# Single-residue replacements in a minibinder against a RimI-like acetylase

The target is a Flavobacteriaceae protein annotated as a ribosomal protein S18 acetylase RimI-like enzyme, or possibly one domain of it.

Target sequence: MKSIKNITAEETYSIRKEVLRKGIDLPYEFNGDFDKDTFHLGAYKNGELVGVVSFMRVKCDSLKGNQYQLRGMATLSKARGLGFGRLLINTATNELKKKEVDFIWCNAREVALKFYENNGFKILGDSFEIDKVGTHFKMYKNLNL

The site centres on the target's N-terminus, M1, and the strand that follows, K2 to N6. Nearby lie the strand residues L41 and Y44, the loop residues N46 and G47, and the helical residues L87, T91 and E95.

Starting sequence of the 71-residue minibinder: QYSKMIQFFIKYVKSGNLELAIFETKEEIKEFKELKKQLKESDDEDDKEVLELIEKGLKSGKIQIRNPKKQ

Predicted structure:
Amino acid sequence: MKSIKNITAEETYSIRKEVLRKGIDLPYEFNGDFDKDTFHLGAYKNGELVGVVSFMRVKCDSLKGNQYQLRGMATLSKARGLGFGRLLINTATNELKKKEVDFIWCNAREVALKFYENNGFKILGDSFEIDKVGTHFKMYKNLNL
Amino acid sequence: QYSKMIQFFIKYVKSGNLELAIFETKEEIKEFKELKKQLKESDDEDDKEVLELIEKGLKSGKIQIRNPKKQ
């Protein structure tokens, strides 16, 4: 059984650390994790937490309207290729549409470009480098389509 | 009497935090149908509440039964 559940910020930390910060000296606790409008989703396989994502009410200057930033998308290696990332995005999209949000945006690692494109995101602007983490692209998803 | 999977499902349904559950294998679907049958036959008020939450989730699409790839 695959399931998606609202979880706490603290429940994201183990997977964020293992997947996003392995060998990287950067925080796995994010500013905004406890903001009133922030929410976190967990993906479960037979009751085991295998994936996480967070959404924060943060604006991208290049986009107009009501926006959420997607942060901390991560799936354990043993659970990749089973559709959990797509389930997380689709579940969040449904919740954000109910909140009348116009756009989701993120700073996507280059290796994740195809994943986000397959989930309705488009590249916004040029690539940029984040020290220790590598090449990134700002991406967005229009929730009104 | 329920499997660990069904116990987890009941816990998540009752918590109000469940946003999606997918039953997709033949065994998972069988266990889900047995759960609904037992809840429908129960006189317990908590079981009636769980059944109501399950039916609401099925109607909203938060609870999905996906057929295995077979005609």

The binder's first strand pairs with the target's N-terminal strand through backbone hydrogen bonds, while its first helix lies against target M1, K5, Y44, N46 and G47. Each step makes one replacement in the best design so far. All structures and effects on binding described here are computed predictions, not measurements.

## 1. Y12F

The overall result of Y12F is much improved predicted binding. In the binder's first helix, Y12 rests against target K5 and Y44. Phenylalanine keeps these contacts and also reaches target S3 and G47. The tyrosine hydroxyl has no evident hydrogen-bond partner on the target, so its removal probably lets the ring settle closer without burying an unsatisfied polar group. Y12F is carried forward.

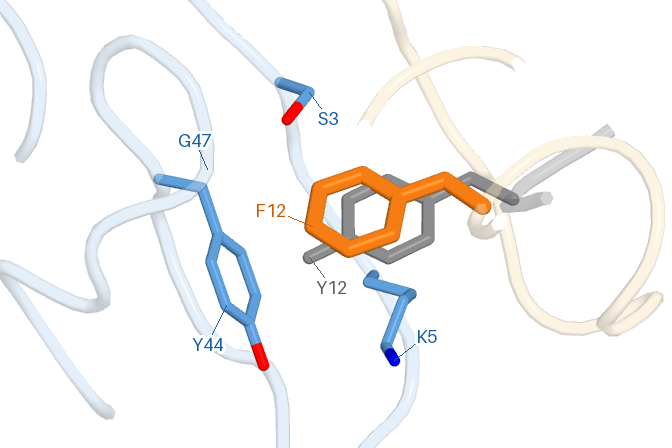
Y12F beside target S3, K5, Y44 and G47, with the old side chain gray, the new one orange and target residues blue. The close-ups each come from a single predicted structure, whose polar contacts are dashed; the text goes by what most predictions agree on, which may be fewer bonds.

## 2. L18E

When L18E is introduced, predicted affinity falls sharply. L18, in the loop before the binder's first strand, only grazes target S3, I4 and K5, and glutamate grazes just the last two. The larger change is in the first helix, where binder F12 loses target Y44 and G47 while binder F8 picks up M1 and Y44. Leucine may therefore help to position that helix. L18 is retained.

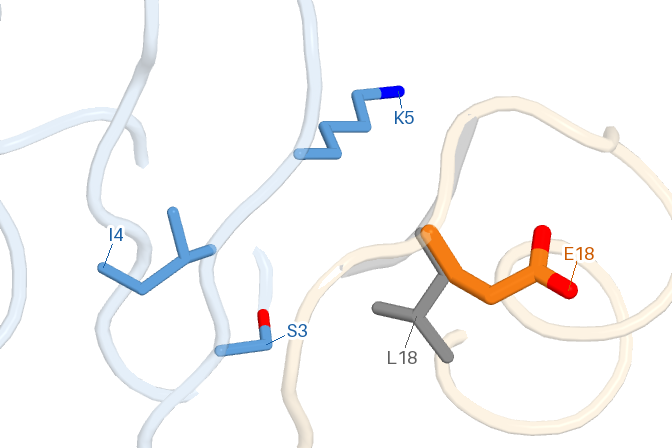
L18E with target S3, I4 and K5.

## 3. L18V

The predicted change in binding for L18V is a large decrease. Valine only brushes target I4, and the contacts of binder F8 and F12 shift just as they do with glutamate. Since a smaller hydrophobic residue has the same effect as a charged one, the size and shape of leucine appear to matter. The replacement is discarded.

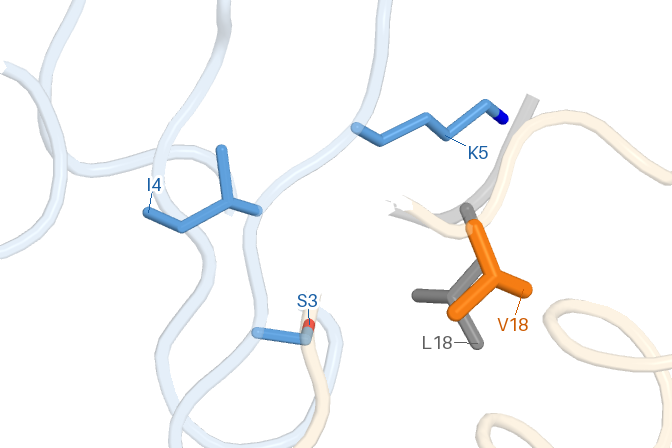
L18V with target S3, I4 and K5.

## 4. E24F

Taken alone, E24F may well bind far less tightly than the best design so far, according to the prediction. E24, in the loop after the binder's first strand, forms a salt bridge with target K2, which phenylalanine cannot make. The variant cannot be placed reliably on the target, so its contacts are unknown and the lost charge pair is only a plausible cause. E24 stays.

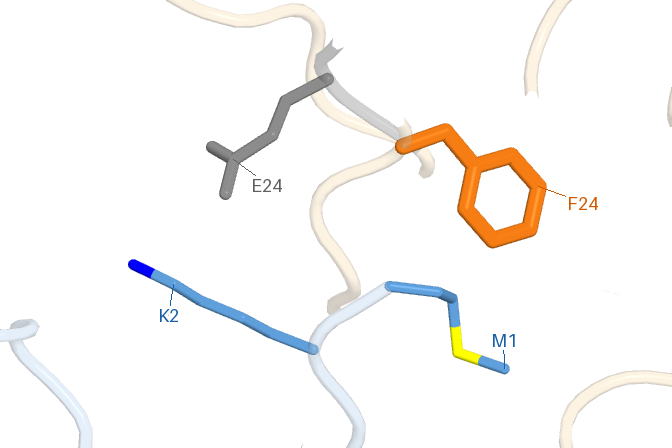
The E24F variant laid onto the earlier design's pose, with target M1 and K2.

## 5. F8A

As for F8A, the binder is predicted to end up binding better. F8, in the first helix, leans on target N46 and G47, whereas alanine hardly reaches them. Binder M5, about a helical turn away, now contacts N46. The bulky ring may crowd this small, polar target loop, although the contacts alone do not establish this. The best design so far becomes Y12F+F8A.

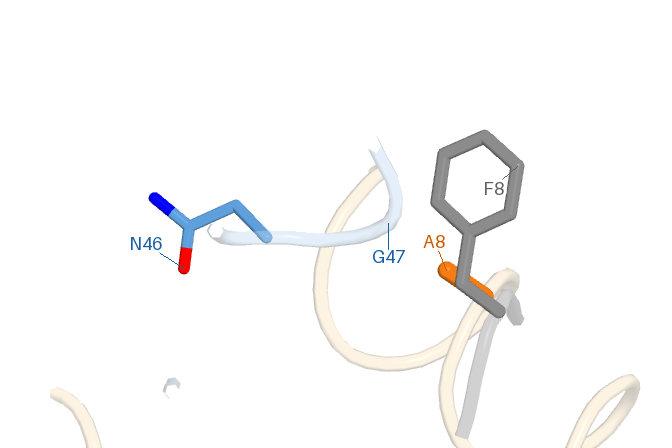
F8A with target N46 and G47.

## 6. K11D

Against the best design so far, K11D likely ties on predicted binding. Neither lysine nor aspartate at this position in the first helix makes a lasting contact with the target, which presumably explains why reversing the charge matters so little. Neighbouring binder F12 adds a contact with target S3, without apparent benefit. K11 is kept.

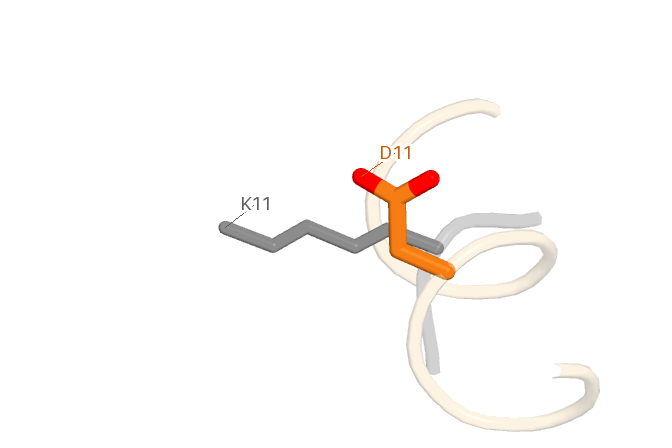
K11D, with no target residue close enough to be drawn.

## 7. A21D

On balance, A21D gives much poorer predicted binding. A21, in the binder's first strand, sits at the edge of contact with target M1, K2 and S3. Aspartate adds a hydrogen bond to S3 and a salt bridge with K5, and binder N17 forms new contacts with K5 and N6. However, the backbone-to-backbone hydrogen bonds from binder N17 to target N6 and from binder E19 to target I4 disappear, as does E19's contact with T91. The larger, charged side chain seems to gain its partners at the expense of strand pairing. A21 is retained.

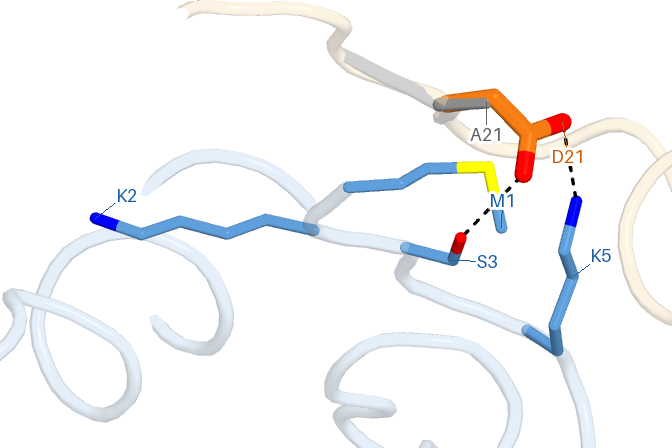
A21D with target M1, K2, S3 and K5.

## 8. E19K

With E19K in the binder, predicted affinity holds about level. E19, in the first strand, contacts target I4 and T91 and hydrogen-bonds to N6, but lies near the like charge of target E95. Lysine keeps the backbone bond to I4 and the contacts with I4 and T91, loses the bond to N6, and forms a salt bridge with E95. Binder E24 also lies closer against target K2. These gains and losses may roughly cancel, and the replacement is not adopted.

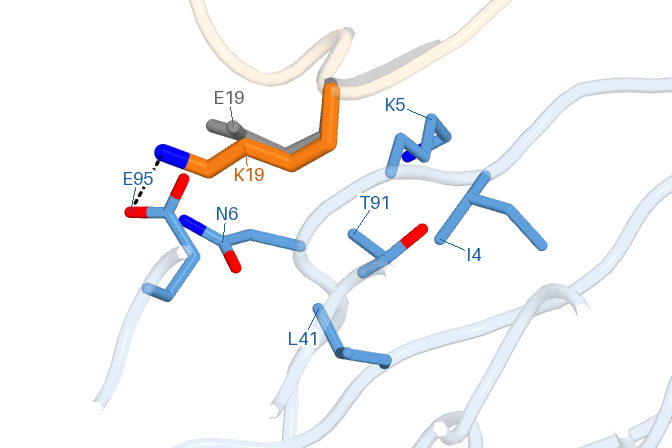
E19K with target I4, K5, N6, L41, T91 and E95.

## 9. L20N

The computed effect of L20N on binding is a steep decrease. L20, in the binder's first strand, pairs with the backbone of target I4 and also rests against that residue. Asparagine preserves both interactions and adds a hydrogen bond to target T91, so no lost contact explains the result. One possibility is that a polar amide is a poor substitute for leucine beside the hydrophobic I4. L20 stays.

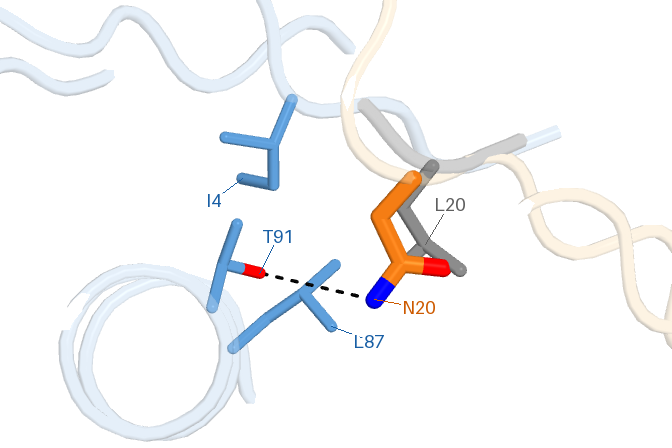
L20N with target I4, L87 and T91.

## 10. E24K

On its own, E24K is expected to bind much less tightly than the best design so far. The salt bridge between this binder loop and target K2 is lost, and the new lysine finds no stable partner on the target. Repulsion between the two positive side chains may add to the loss of attraction. The replacement is discarded.

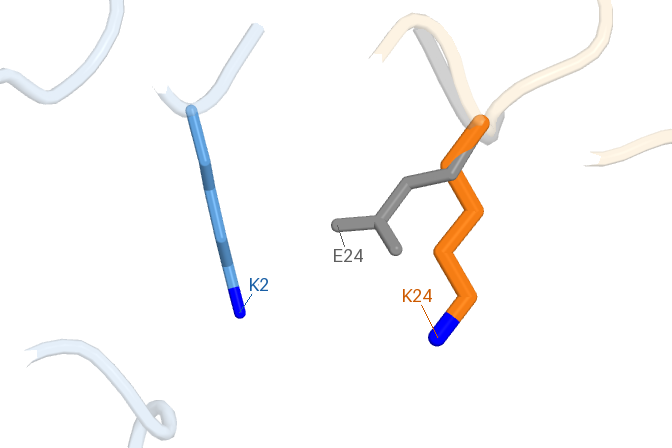
E24K with target K2.

## 11. E28D

With E28D, the binder is modelled as binding about as well as before. E28, in the second helix, hydrogen-bonds to the backbone of target M1 and lies against that residue. The shorter aspartate keeps the hydrogen bond but gives up the packing, while binder E24 adds close contact with target K2. Either acid thus seems adequate here. E28 is kept.

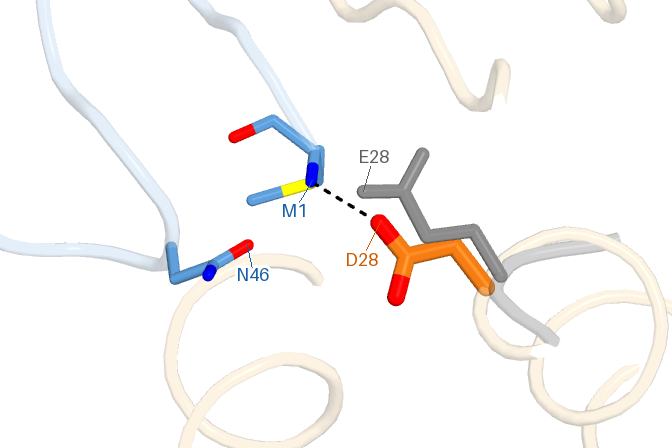
E28D with target M1 and N46.

## 12. I22A

Compared with the best design so far, I22A likely loses on predicted binding. I22, in the first strand, pairs with the backbone of target K2 and extends its side chain to target L87. Alanine maintains the pairing but cannot reach L87. Added contacts of binder F12 with target S3 and binder E24 with target K2 apparently do not make up for this hydrophobic contact. I22 is retained.

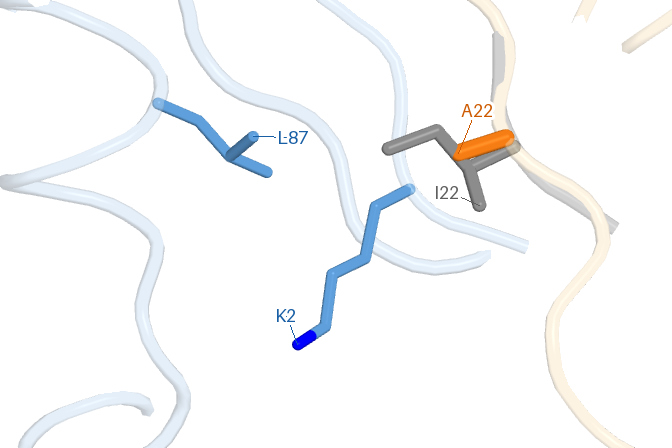
I22A with target K2 and L87.

## 13. E24W

The net result of E24W is far poorer predicted binding. Tryptophan lies against target K2 but cannot form the salt bridge, and binder N17 loses some contact with target N6. Phenylalanine, lysine and tryptophan all fare badly in this loop, which suggests that the negative charge of glutamate is what counts. E24 stays.

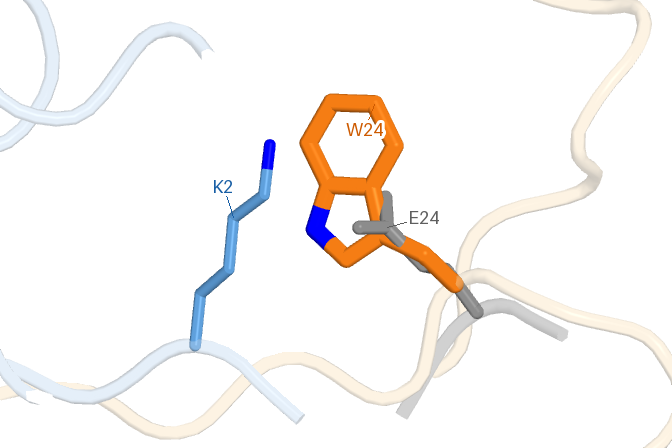
E24W with target K2.

## 14. F12H

When F12H is made in the first helix, predicted affinity falls. Histidine keeps phenylalanine's contacts with target K5 and Y44 and gains a hydrogen bond to S3, but no longer reaches G47. Its smaller, more polar ring probably covers this patch less well, and the new bond does not appear to compensate. F12 is kept.

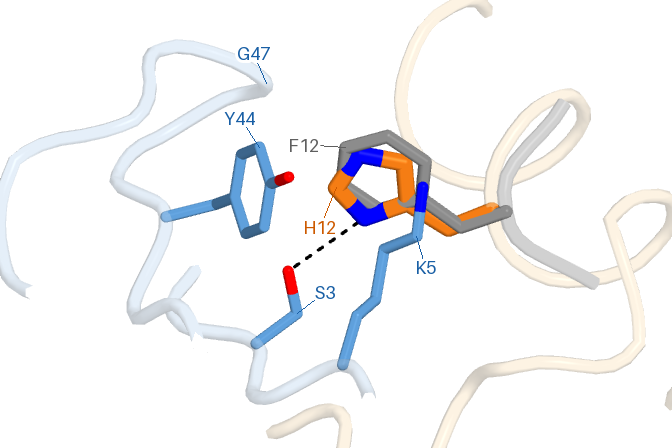
F12H with target S3, K5, Y44 and G47.

## 15. F12I

For F12I, the predicted change in binding is a large decrease. Isoleucine loses target K5, Y44 and G47 and only skims S3, although binder N17 gains contact with K5. Hydrophobicity alone is evidently insufficient. Together with the tyrosine and histidine results, this suggests that the patch suits a flat, nonpolar ring with the reach of phenylalanine. The replacement is discarded.

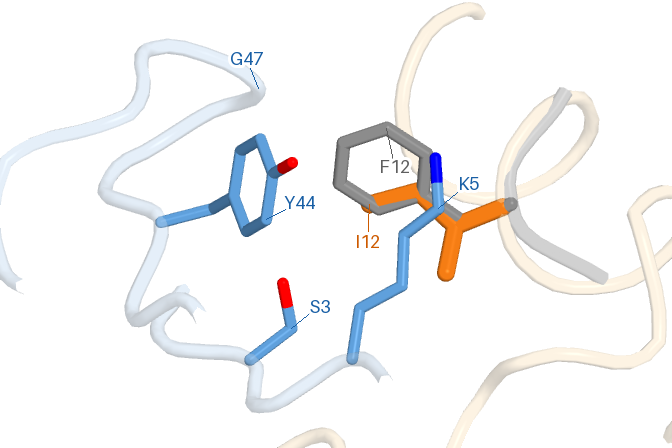
F12I with target S3, K5, Y44 and G47.

## 16. L20T

By itself, L20T is predicted to bind less tightly than the best design so far. Like asparagine, threonine keeps the backbone bond and packing with target I4 and adds a hydrogen bond to T91, while binder N17 loses some contact with target N6. Both polar residues appear to trail leucine because this strand position prefers a hydrophobic side chain. Threonine's methyl group and preference for strands may explain its smaller penalty. L20 is retained.

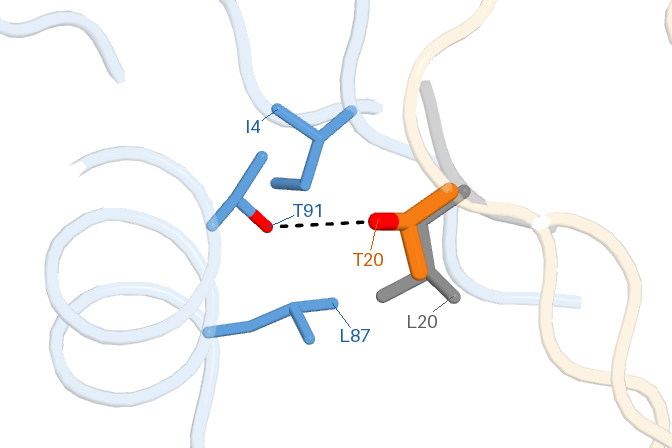
L20T with target I4, L87 and T91.

## 17. E19L

In the case of E19L, the binder is expected to end up binding better. Leucine keeps the backbone bond to target I4, gives up packing against I4 and the hydrogen bond to N6, and lies across K5, N6, T91 and E95. Binder N17 also gains contact with K5. Lysine likewise removes the repulsion with E95 but brings no predicted gain, so leucine's broad nonpolar contact probably contributes beyond the change in charge. E19L is carried forward.

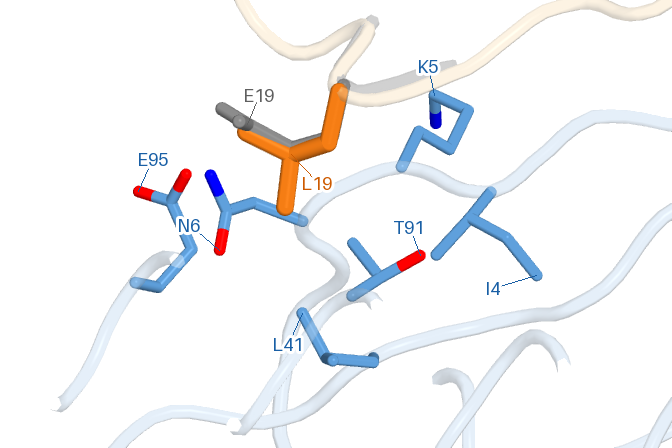
E19L with target I4, K5, N6, L41, T91 and E95.

## The resulting design and the requirements of the site

The best design overall is Y12F+F8A+E19L. It is predicted to bind far better than the starting design, and its interface is modelled with confidence.

Final sequence: QYSKMIQAFIKFVKSGNLLLAIFETKEEIKEFKELKKQLKESDDEDDKEVLELIEKGLKSGKIQIRNPKKQ

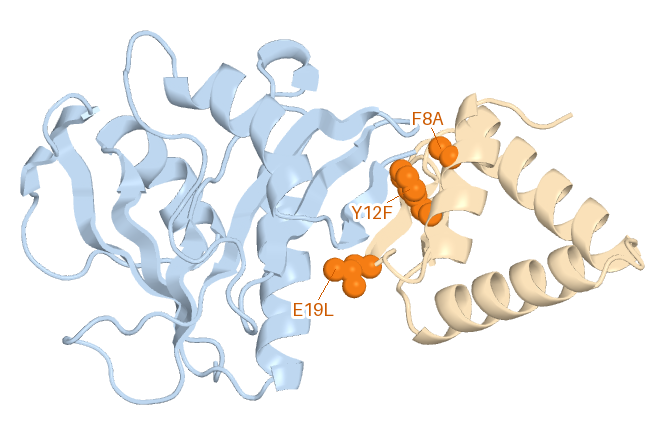
The whole final complex, with the target pale blue, the binder pale orange and the side chains that differ from the start as orange spheres.

The predictions favor a binder that preserves backbone pairing from its positions 17, 19, 20 and 22 to target N6, I4 and K2, and surrounds that pairing with hydrophobic side chains. These are leucine at 19 against target T91 and E95, leucine at 20 against I4, and isoleucine at 22 against L87. Leucine at 18 and alanine at 21 are also preferred, despite their slight direct contact.

In the first helix, the predictions favor phenylalanine at 12, over target K5, Y44 and G47, and a small residue at 8, beside N46 and G47. Binder M5, F9 and F23 contact target M1, but their contributions are untested. Glutamate at 24 is strongly favored opposite target K2, whereas either acid serves at 28 and position 11 tolerates a charge reversal.

The changes to avoid are removing the acid at 24, shrinking the side chains at 12, 18 or 22, and adding polar groups at 12, 18, 20 or 21. At this site, a new hydrogen bond or salt bridge brings no predicted gain when it costs hydrophobic packing or strand pairing.